Biochemist: The target is a heavy-metal-associated domain-containing protein from Balneolaceae: MGSIEVYKTDVEDRVTAKSIVDTIRQSLPNCNPSFDLEDCDKVLRVESLNDEINESKIRNILQDYGYHMENLP

The starting antibody Fv, numbered sequentially along each chain, is: VH: QVQLVQSGAEVKKPGSSVKVSCKASGYSITTFITHWVRQAPGQGLEWIGWIFLRLGAIEYNEKFKGKATITADESTNTAYMELSSLRSEDTAVYYCARGALQIGPRYWGQGTLVTVSS VL: DIQMTQSPSTLSASVGDRVTITCRSSQSLLDSKGNNFLEWYQQKPGKAPKLLIYKAKYLISGVPARFSGSGSGTEFTLTISSLQPDDFATYYCFQLYSSPYTFGQGTKVEVK

The two are predicted to dock like this:
């Protein structure tokens, strides 16, 4: 069963967003991440082909660039 | 998996120079900032400068301008710091560390002790 | 240059104690987006520093939840809610707001 998670972030520029997306794809190949930087919450959407999303690994990837993420209700 | 491995300890005479290497693995050095930080024996931490290849930027603490030269070789994924005109007060452990524009040094090399004595 | 002043310089504590270290900057570290560019590092003898907290309050992945950071502008606090044997170390604050980037002088947390 697939799953989708949506996170509020503070990522602001497209170059960093692309680097994060590429890193998530390489590290979590079952995941399809995308950013909506036009959103005021700078949303990161992660769609997984299975029912598992490794949130801590994604959080660590954002931290490598000095950014934070939090779950949206 | 991110790792920074520095060259080994050096013992140098006053007036000479030393070049410390910092080989990165698990990432490309062009993507992140490489900082250099020193710590004299029994003392605190002191920021020397940084290099960010993606922006073509190098920045030095004014205290170390003319003393330190920071470079990098993308093809070997290695950063370097050269210290010139060494004096006894340059004796310290020198660290390289990876950061980014929004976060400071996070992944650190093991440190390189440079000892300057006659 | 931004000067970073920590207090106390040395702190004697026992396992289980609540430990508070303060850091004061000579200029505000708060940017226009509401981020404080203040970091906390832990260092043990013979080892490289370890980043604990960035942007004053965000815990680095893998750092125990007993560590927390607070403060804004020119005054910041690192708190260890219940000191553990692994926490005896020297702690440094660091500003990444304006070059040259600067460390505080350090706070040594030692066994009582």
């Amino acid at each position: 069963m697939g799953s989708i998670e949506v996170y509020k972030t503070d990522v602001e520029d497209r170059v960093t967003a692309k680097s994060i997306v590429d890193t998530i794809r390489q590290s979590l190949p079952n995941c399809n991440p995308s950013f909506d930087l036009e959103d005021c919450d700078k949303v990161l959407r992660v769609e997984s082909l299975n029912d598992e999303i490794n949130e801590s690994k994604i959080r660590n990837i954002l931290q490598d660039y000095g950014y934070h993420m939090e779950n949206l209700p | 998996q991110v790792q920074l491995v520095q060259s080994g300890a050096e013992v140098k005479k006053p007036g000479s120079s030393v070049k410390v290497s910092c080989k990165a693995s698990g990432y490309s050095i062009t993507t992140f900032i490489t900082h250099w930080v020193r710590q004299a024996p029994g003392q605190g931490l002191e920021w020397i400068g940084w290099i960010f290849l993606r922006l073509g930027a190098i920045e030095y603490n004014e205290k170390f301008k003319g003393k330190a030269t920071i470079t990098a070789d993308e093809s070997t994924n290695t950063a370097y710091m050269e210290l010139s005109s060494l004096r006894s007060e340059d004796t310290a452990v020198y660290y390289c560390a990876r950061g980014a524009l929004q976060i400071g040094p996070r992944y650190w090399g093991q440190g390189t002790l440079v000892t300057v004595s006659s | 240059d931004i000067q970073m002043t920590q207090s106390p310089s040395t702190l004697s504590a026992s396992v289980g104690d609540r430990v508070t270290i303060t850091c004061r900057s000579s200029q505000s570290l708060l940017d226009s987006k509401g981020n404080n560019f203040l970091e906390w590092y832990q260092q043990k003898p013979g080892k490289a520093p370890k980043l604990l907290i960035y942007k004053a309050k965000y815990l680095i992945s893998g750092v125990p939840a007993r560590f927390s950071g607070s403060g804004s502008g020119t005054e910041f606090t690192l708190t260890i809610s219940s000191l553990q044997p692994d926490d005896f170390a020297t702690y440094y604050c660091f500003q990444l707001y304006s070059s040259p980037y600067t460390f505080g002088q350090g706070t040594k947390v030692e066994v009582k």

Structural biologist: All structures and outcomes here are computed, and none has been confirmed by experiment.

Biochemist: Does heavy-chain p.Arg98Met + p.Ala100Pro with light-chain p.Ile60Asp reduce binding?

Structural biologist: Yes, predicted binding falls sharply. Originally, heavy-chain Arg98 forms a salt bridge with target Asp64 and Ala100 rests on target Tyr65, while light-chain Ile60 grazes target Gln63. The mutant cannot be placed reliably, so blaming the lost charge is only a guess.

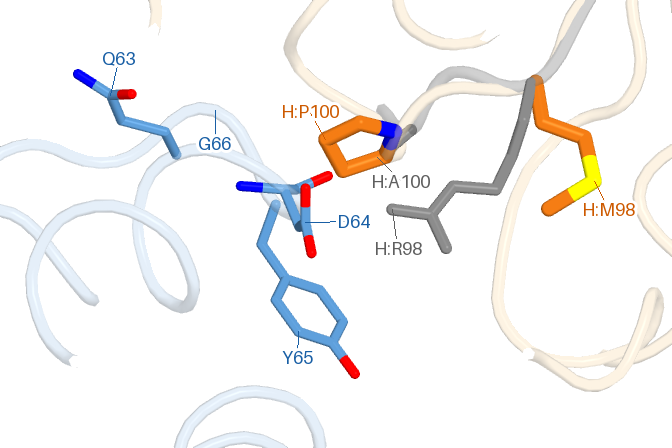
Heavy-chain p.Arg98Met + p.Ala100Pro overlaid on the earlier pose near target Asp64 and Tyr65, with old side chains gray, new ones orange and target residues blue. In every panel, a dashed line is a polar contact in that particular model; only those that persist from model to model count as bonds in the text.

Biochemist: Does heavy-chain p.Thr31Gln + p.Ile58Thr + p.Gln102Lys favour binding or disfavour it?

Structural biologist: The prediction favours it, making this the reference. In CDR-H3, Lys102 keeps glutamine's packing on target Gly66 and Tyr67 and adds a salt bridge to target Glu12, the likeliest benefit. Position 31 loses contact with target Tyr65, and 58 makes no lasting contact either way.

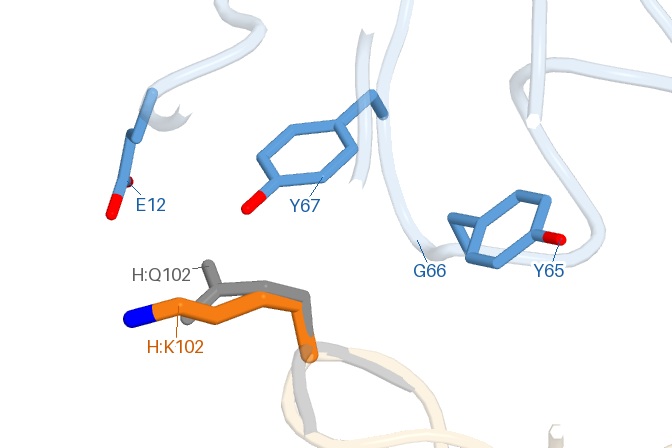
Heavy-chain p.Gln102Lys with target Glu12, Gly66 and Tyr67.

Biochemist: Is light-chain p.Asn35Lys + p.Ser61Leu affinity-enhancing, affinity-reducing or neutral?

Structural biologist: Affinity-enhancing in the model, so it becomes the reference. Asn35 had no stable partner, whereas Lys35 pairs with target Asp10, plausibly exploiting another acidic loop residue. Leu61 retains serine's packing on target Asn60 and backbone hydrogen bond to target Gln63.

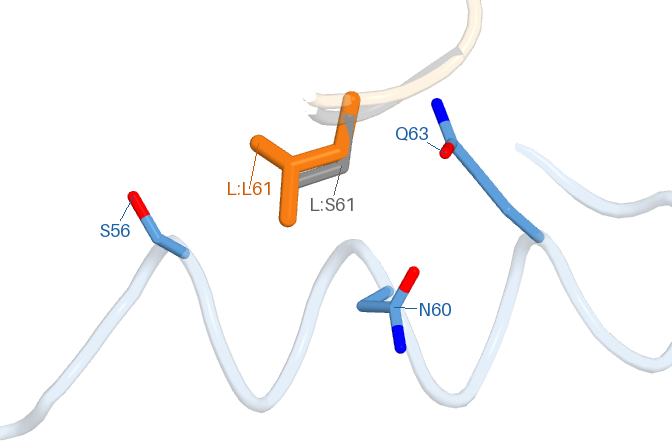
Light-chain p.Ser61Leu with target Ser56, Asn60 and Gln63.

Biochemist: Does heavy-chain p.Arg106Ala with light-chain p.Ile60Arg weaken binding?

Structural biologist: Yes, the predicted loss is large. Alanine cannot replace Arg106's hydrogen bond to target Asn60 or salt bridge to target Asp64. The new light-chain arginine, like isoleucine, only brushes target Gln63, so positive charge there apparently cannot compensate.

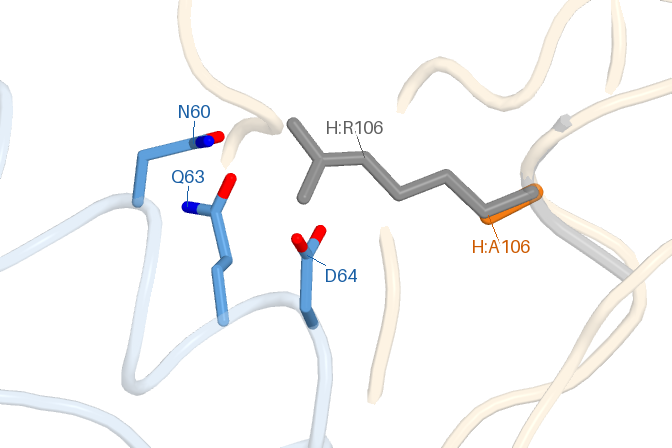
Heavy-chain p.Arg106Ala with target Asn60 and Asp64.

Biochemist: Does heavy-chain p.Lys102Gly with light-chain p.Lys35Asn help or hinder?

Structural biologist: It hinders predicted binding. The salt bridges to target Glu12 and Asp10 both vanish, and glycine gives up most of the packing at 102. That supports the lysines' value without separating their contributions.

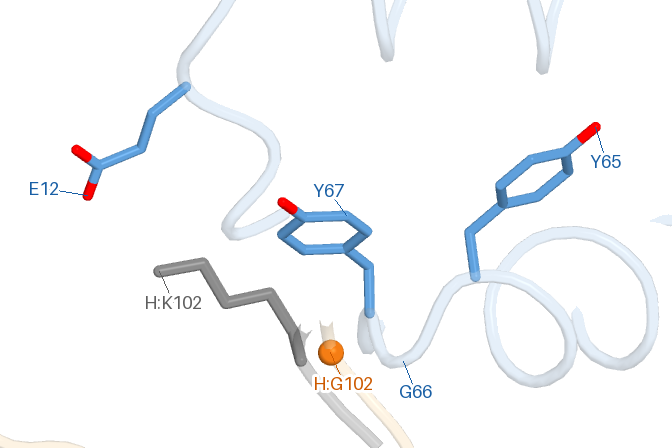
Heavy-chain p.Lys102Gly with target Glu12, Gly66 and Tyr67.

Biochemist: How would you classify heavy-chain p.Phe52Asn + p.Arg54Lys with light-chain p.Lys33Val?

Structural biologist: As affinity-enhancing by prediction, and it is the new reference. Heavy-chain 52 makes no lasting contact either way, and Lys54 skims target Val15 as well as Ser19, which arginine skimmed. Light-chain 33 withdraws from target Glu12, Leu61 gains target Ser56, and Lys55 loses its salt bridge to target Asp10. These contacts don't clearly explain the gain.

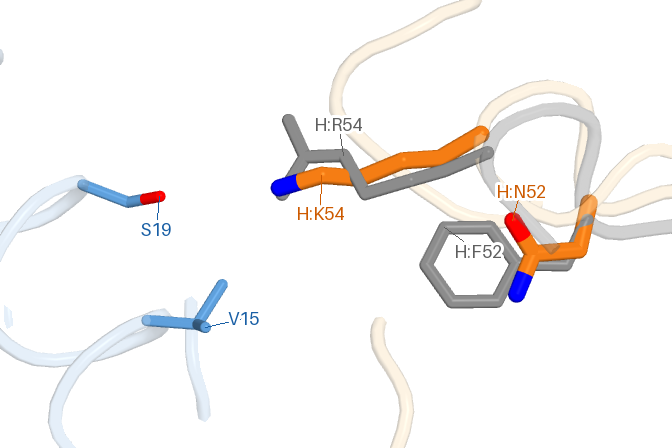
Heavy-chain p.Phe52Asn + p.Arg54Lys with target Val15 and Ser19.

Biochemist: Does heavy-chain p.Ala100His + p.Lys102Tyr reduce binding?

Structural biologist: Yes, the model has it weaker. His100 meets target Tyr65 as alanine did. Tyr102 retains target Tyr67 but loses Gly66 and the Glu12 salt bridge, suggesting that a ring is a poor substitute for the charge.

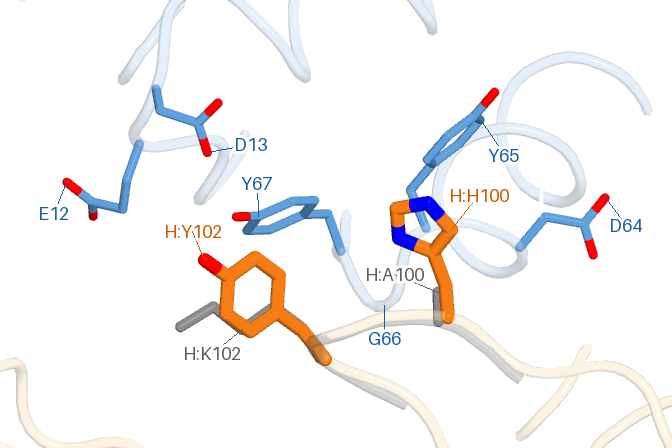
Heavy-chain p.Ala100His + p.Lys102Tyr with target Glu12, Tyr65 and Tyr67.

Biochemist: Does heavy-chain p.Phe32Val with light-chain p.Tyr58Phe + p.Leu61Phe favour binding or disfavour it?

Structural biologist: It disfavours it, computationally. Heavy-chain Phe32 lies against target Asp64 and Tyr65, which valine seems too short to reach. Light-chain Phe58 preserves packing on target His68, while Phe61 keeps target Ser56 and Gln63 but loses Asn60. Either chain could be responsible.

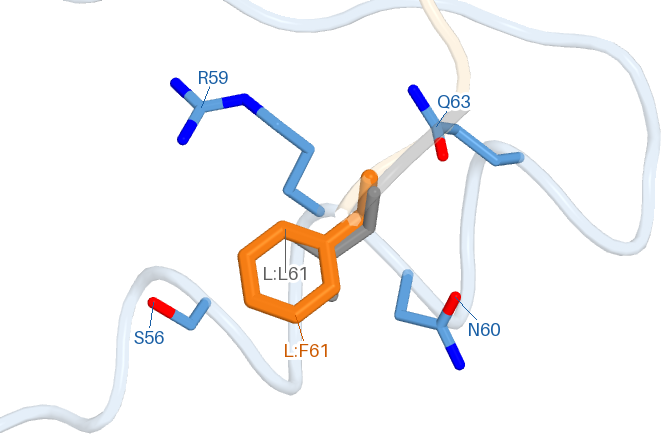
Light-chain p.Leu61Phe with target Ser56, Asn60 and Gln63.

Biochemist: Classify heavy-chain p.Ile103Tyr with light-chain p.Tyr54Met.

Structural biologist: Strongly affinity-reducing, as modelled. Light-chain framework Tyr54 packs on target Gln63, Gly66 and Tyr67 and hydrogen-bonds to Tyr67's backbone. Methionine keeps the packing and adds target His68, but loses that bond. Heavy-chain 103 spreads from target Gly66 across Gln63 to Gly66, gaining a hydrogen bond, while heavy-chain Phe32 and Lys102 each lose a contact. The extra bulk may disturb its neighbours.

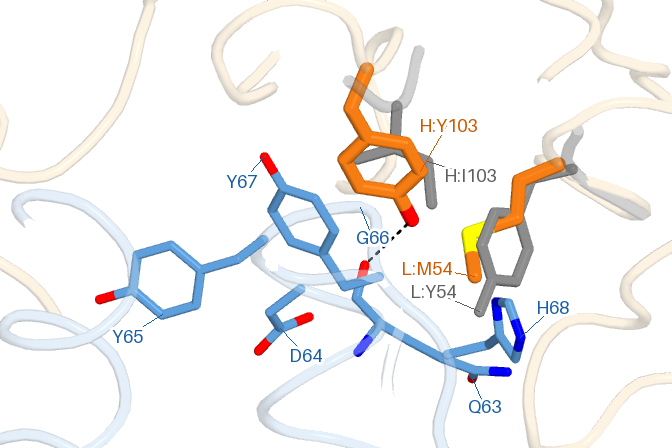
Light-chain p.Tyr54Met and heavy-chain p.Ile103Tyr with target Gln63 through His68.

Biochemist: Does heavy-chain p.Ala100Phe with light-chain p.Tyr54Leu + p.Tyr58Gln lower affinity?

Structural biologist: Yes, a steep drop is predicted. Heavy-chain 100 still meets target Tyr65, and light-chain 58 still meets target His68. Leu54, though, retains only target Gly66, so the tyrosine's lost packing and hydrogen bond are the leading suspects.

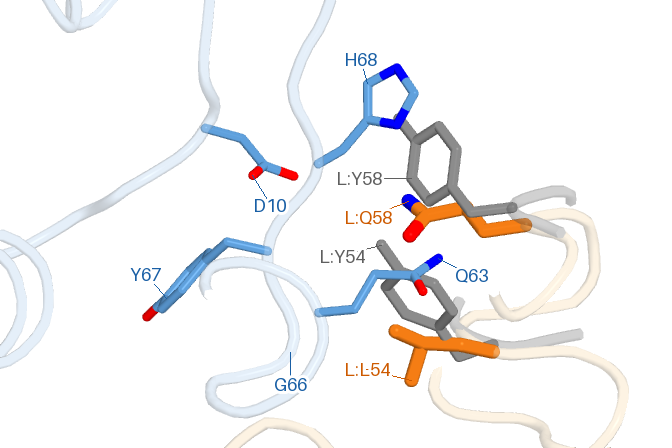
Light-chain p.Tyr54Leu + p.Tyr58Gln with target Gly66, Tyr67 and His68.

Biochemist: Is heavy-chain p.Lys102Asn with light-chain p.Tyr54Arg + p.Leu59Val favourable or unfavourable?

Structural biologist: Highly unfavourable in the prediction. It replaces the lysine paired with target Glu12, the tyrosine bonded to target Tyr67, and a leucine whose backbone bonds to target Gln63. No dependable binding geometry emerges, so the new contacts are unknown.

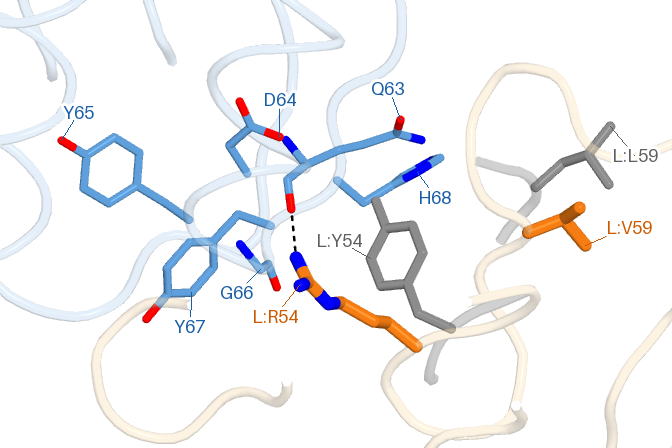
Light-chain p.Tyr54Arg + p.Leu59Val with target Gln63 through His68.

Biochemist: Which class fits light-chain p.Tyr54His + p.Leu59Gly?

Structural biologist: Predicted affinity-reducing. Gly59 keeps the backbone bond to target Gln63, which needs no side chain. His54 touches only target Gly66 and loses the bond to Tyr67, so this smaller ring apparently lacks tyrosine's reach.

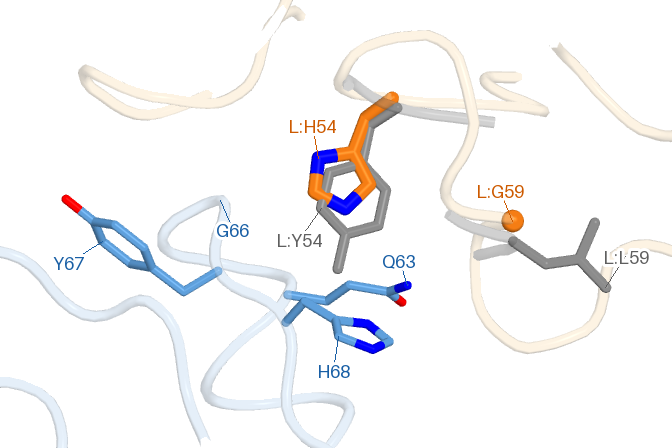
Light-chain p.Tyr54His + p.Leu59Gly with target Gln63, Gly66 and Tyr67.

Biochemist: Does heavy-chain p.Arg98Asn + p.Ile103Thr reduce binding?

Structural biologist: Yes, greatly, according to the model. Thr103 packs on target Gly66 as isoleucine did, but Asn98 loses the salt bridge to target Asp64, and heavy-chain Tyr107 stops packing there. Gains elsewhere, including light-chain Lys55 pairing with target Asp10, don't compensate. Asp64 seems to need both arginines.

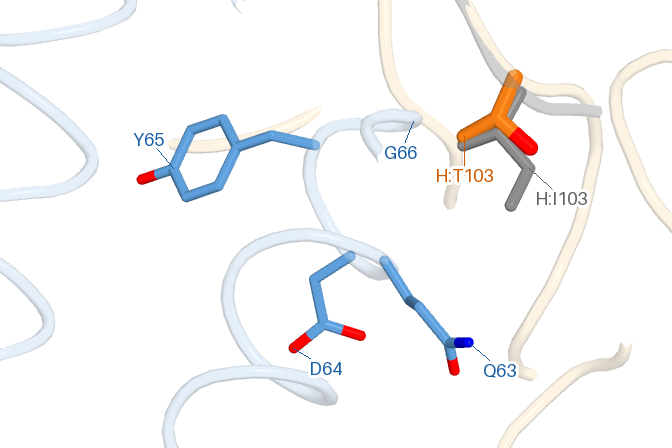
Heavy-chain p.Ile103Thr with target Tyr65 and Gly66.

Biochemist: Does heavy-chain p.Tyr107Asp with light-chain p.Tyr58Ala favour binding or disfavour it?

Structural biologist: It heavily disfavours computed binding. Heavy-chain Tyr107 packs against and hydrogen-bonds to target Asp64, whereas aspartate brings a like charge close, probably causing repulsion. Light-chain Ala58 also loses target His68.

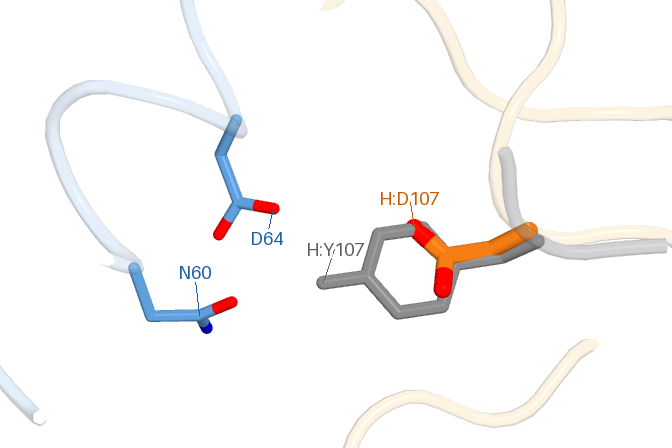
Heavy-chain p.Tyr107Asp with target Asn60 and Asp64.

Biochemist: Is heavy-chain p.Tyr107Leu with light-chain p.Tyr54Trp + p.Tyr58Leu affinity-enhancing, affinity-reducing or neutral?

Structural biologist: Markedly affinity-reducing, by prediction. Heavy-chain Leu107 loses target Asp64, suggesting that tyrosine's contacts matter even without repulsion. Light-chain Leu58 keeps target His68, and Trp54 packs broadly but lacks the bond to target Tyr67. Light-chain Lys55 also replaces Lys35 at target Asp10.

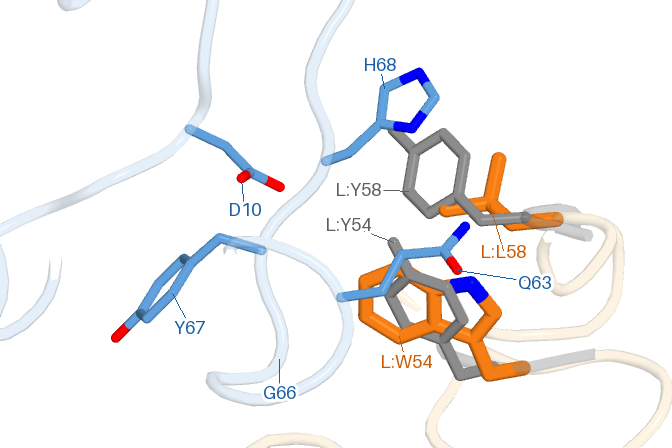
Light-chain p.Tyr54Trp + p.Tyr58Leu with target Gly66, Tyr67 and His68.

Biochemist: Which design comes out best?

Structural biologist: The one carrying heavy-chain p.Thr31Gln + p.Phe52Asn + p.Arg54Lys + p.Ile58Thr + p.Gln102Lys and light-chain p.Lys33Val + p.Asn35Lys + p.Ser61Leu. It is predicted to bind far better than the start, with a confidently modelled interface: VH: QVQLVQSGAEVKKPGSSVKVSCKASGYSITQFITHWVRQAPGQGLEWIGWINLKLGATEYNEKFKGKATITADESTNTAYMELSSLRSEDTAVYYCARGALKIGPRYWGQGTLVTVSS VL: DIQMTQSPSTLSASVGDRVTITCRSSQSLLDSVGKNFLEWYQQKPGKAPKLLIYKAKYLILGVPARFSGSGSGTEFTLTISSLQPDDFATYYCFQLYSSPYTFGQGTKVEVK

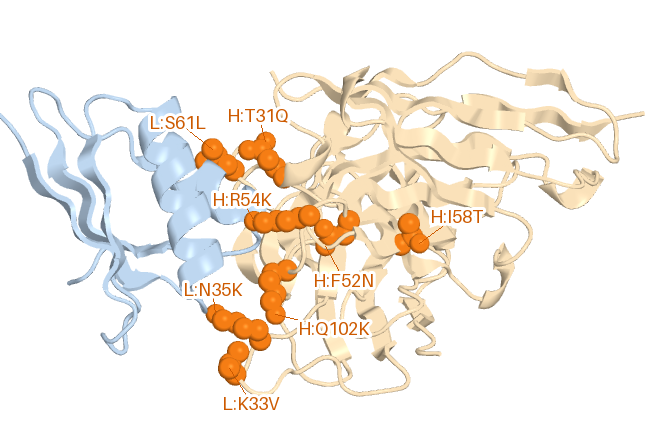
The final complex, with the target pale blue, the binder pale orange and mutated side chains as orange spheres.

Biochemist: What does this target want from a binder?

Structural biologist: The predictions favour surrounding target Asp64 with positive charges at heavy-chain Arg98 and Arg106, a hydrogen-bonding ring at Tyr107 and aromatic packing at Phe32. They favour lysines at heavy-chain 102 and light-chain 35, facing target Glu12 and Asp10. Along target Gln63 to His68, they favour light-chain Tyr54 for its packing and hydrogen bond, a side chain at 58 that reaches His68, and backbone bonds from 59 and 61.

They discourage acid near target Asp64, removing those positive charges, replacing light-chain Tyr54, and perhaps bulk at heavy-chain 100 or 103. Since every mutant combines mutations, each single-position preference remains an inference.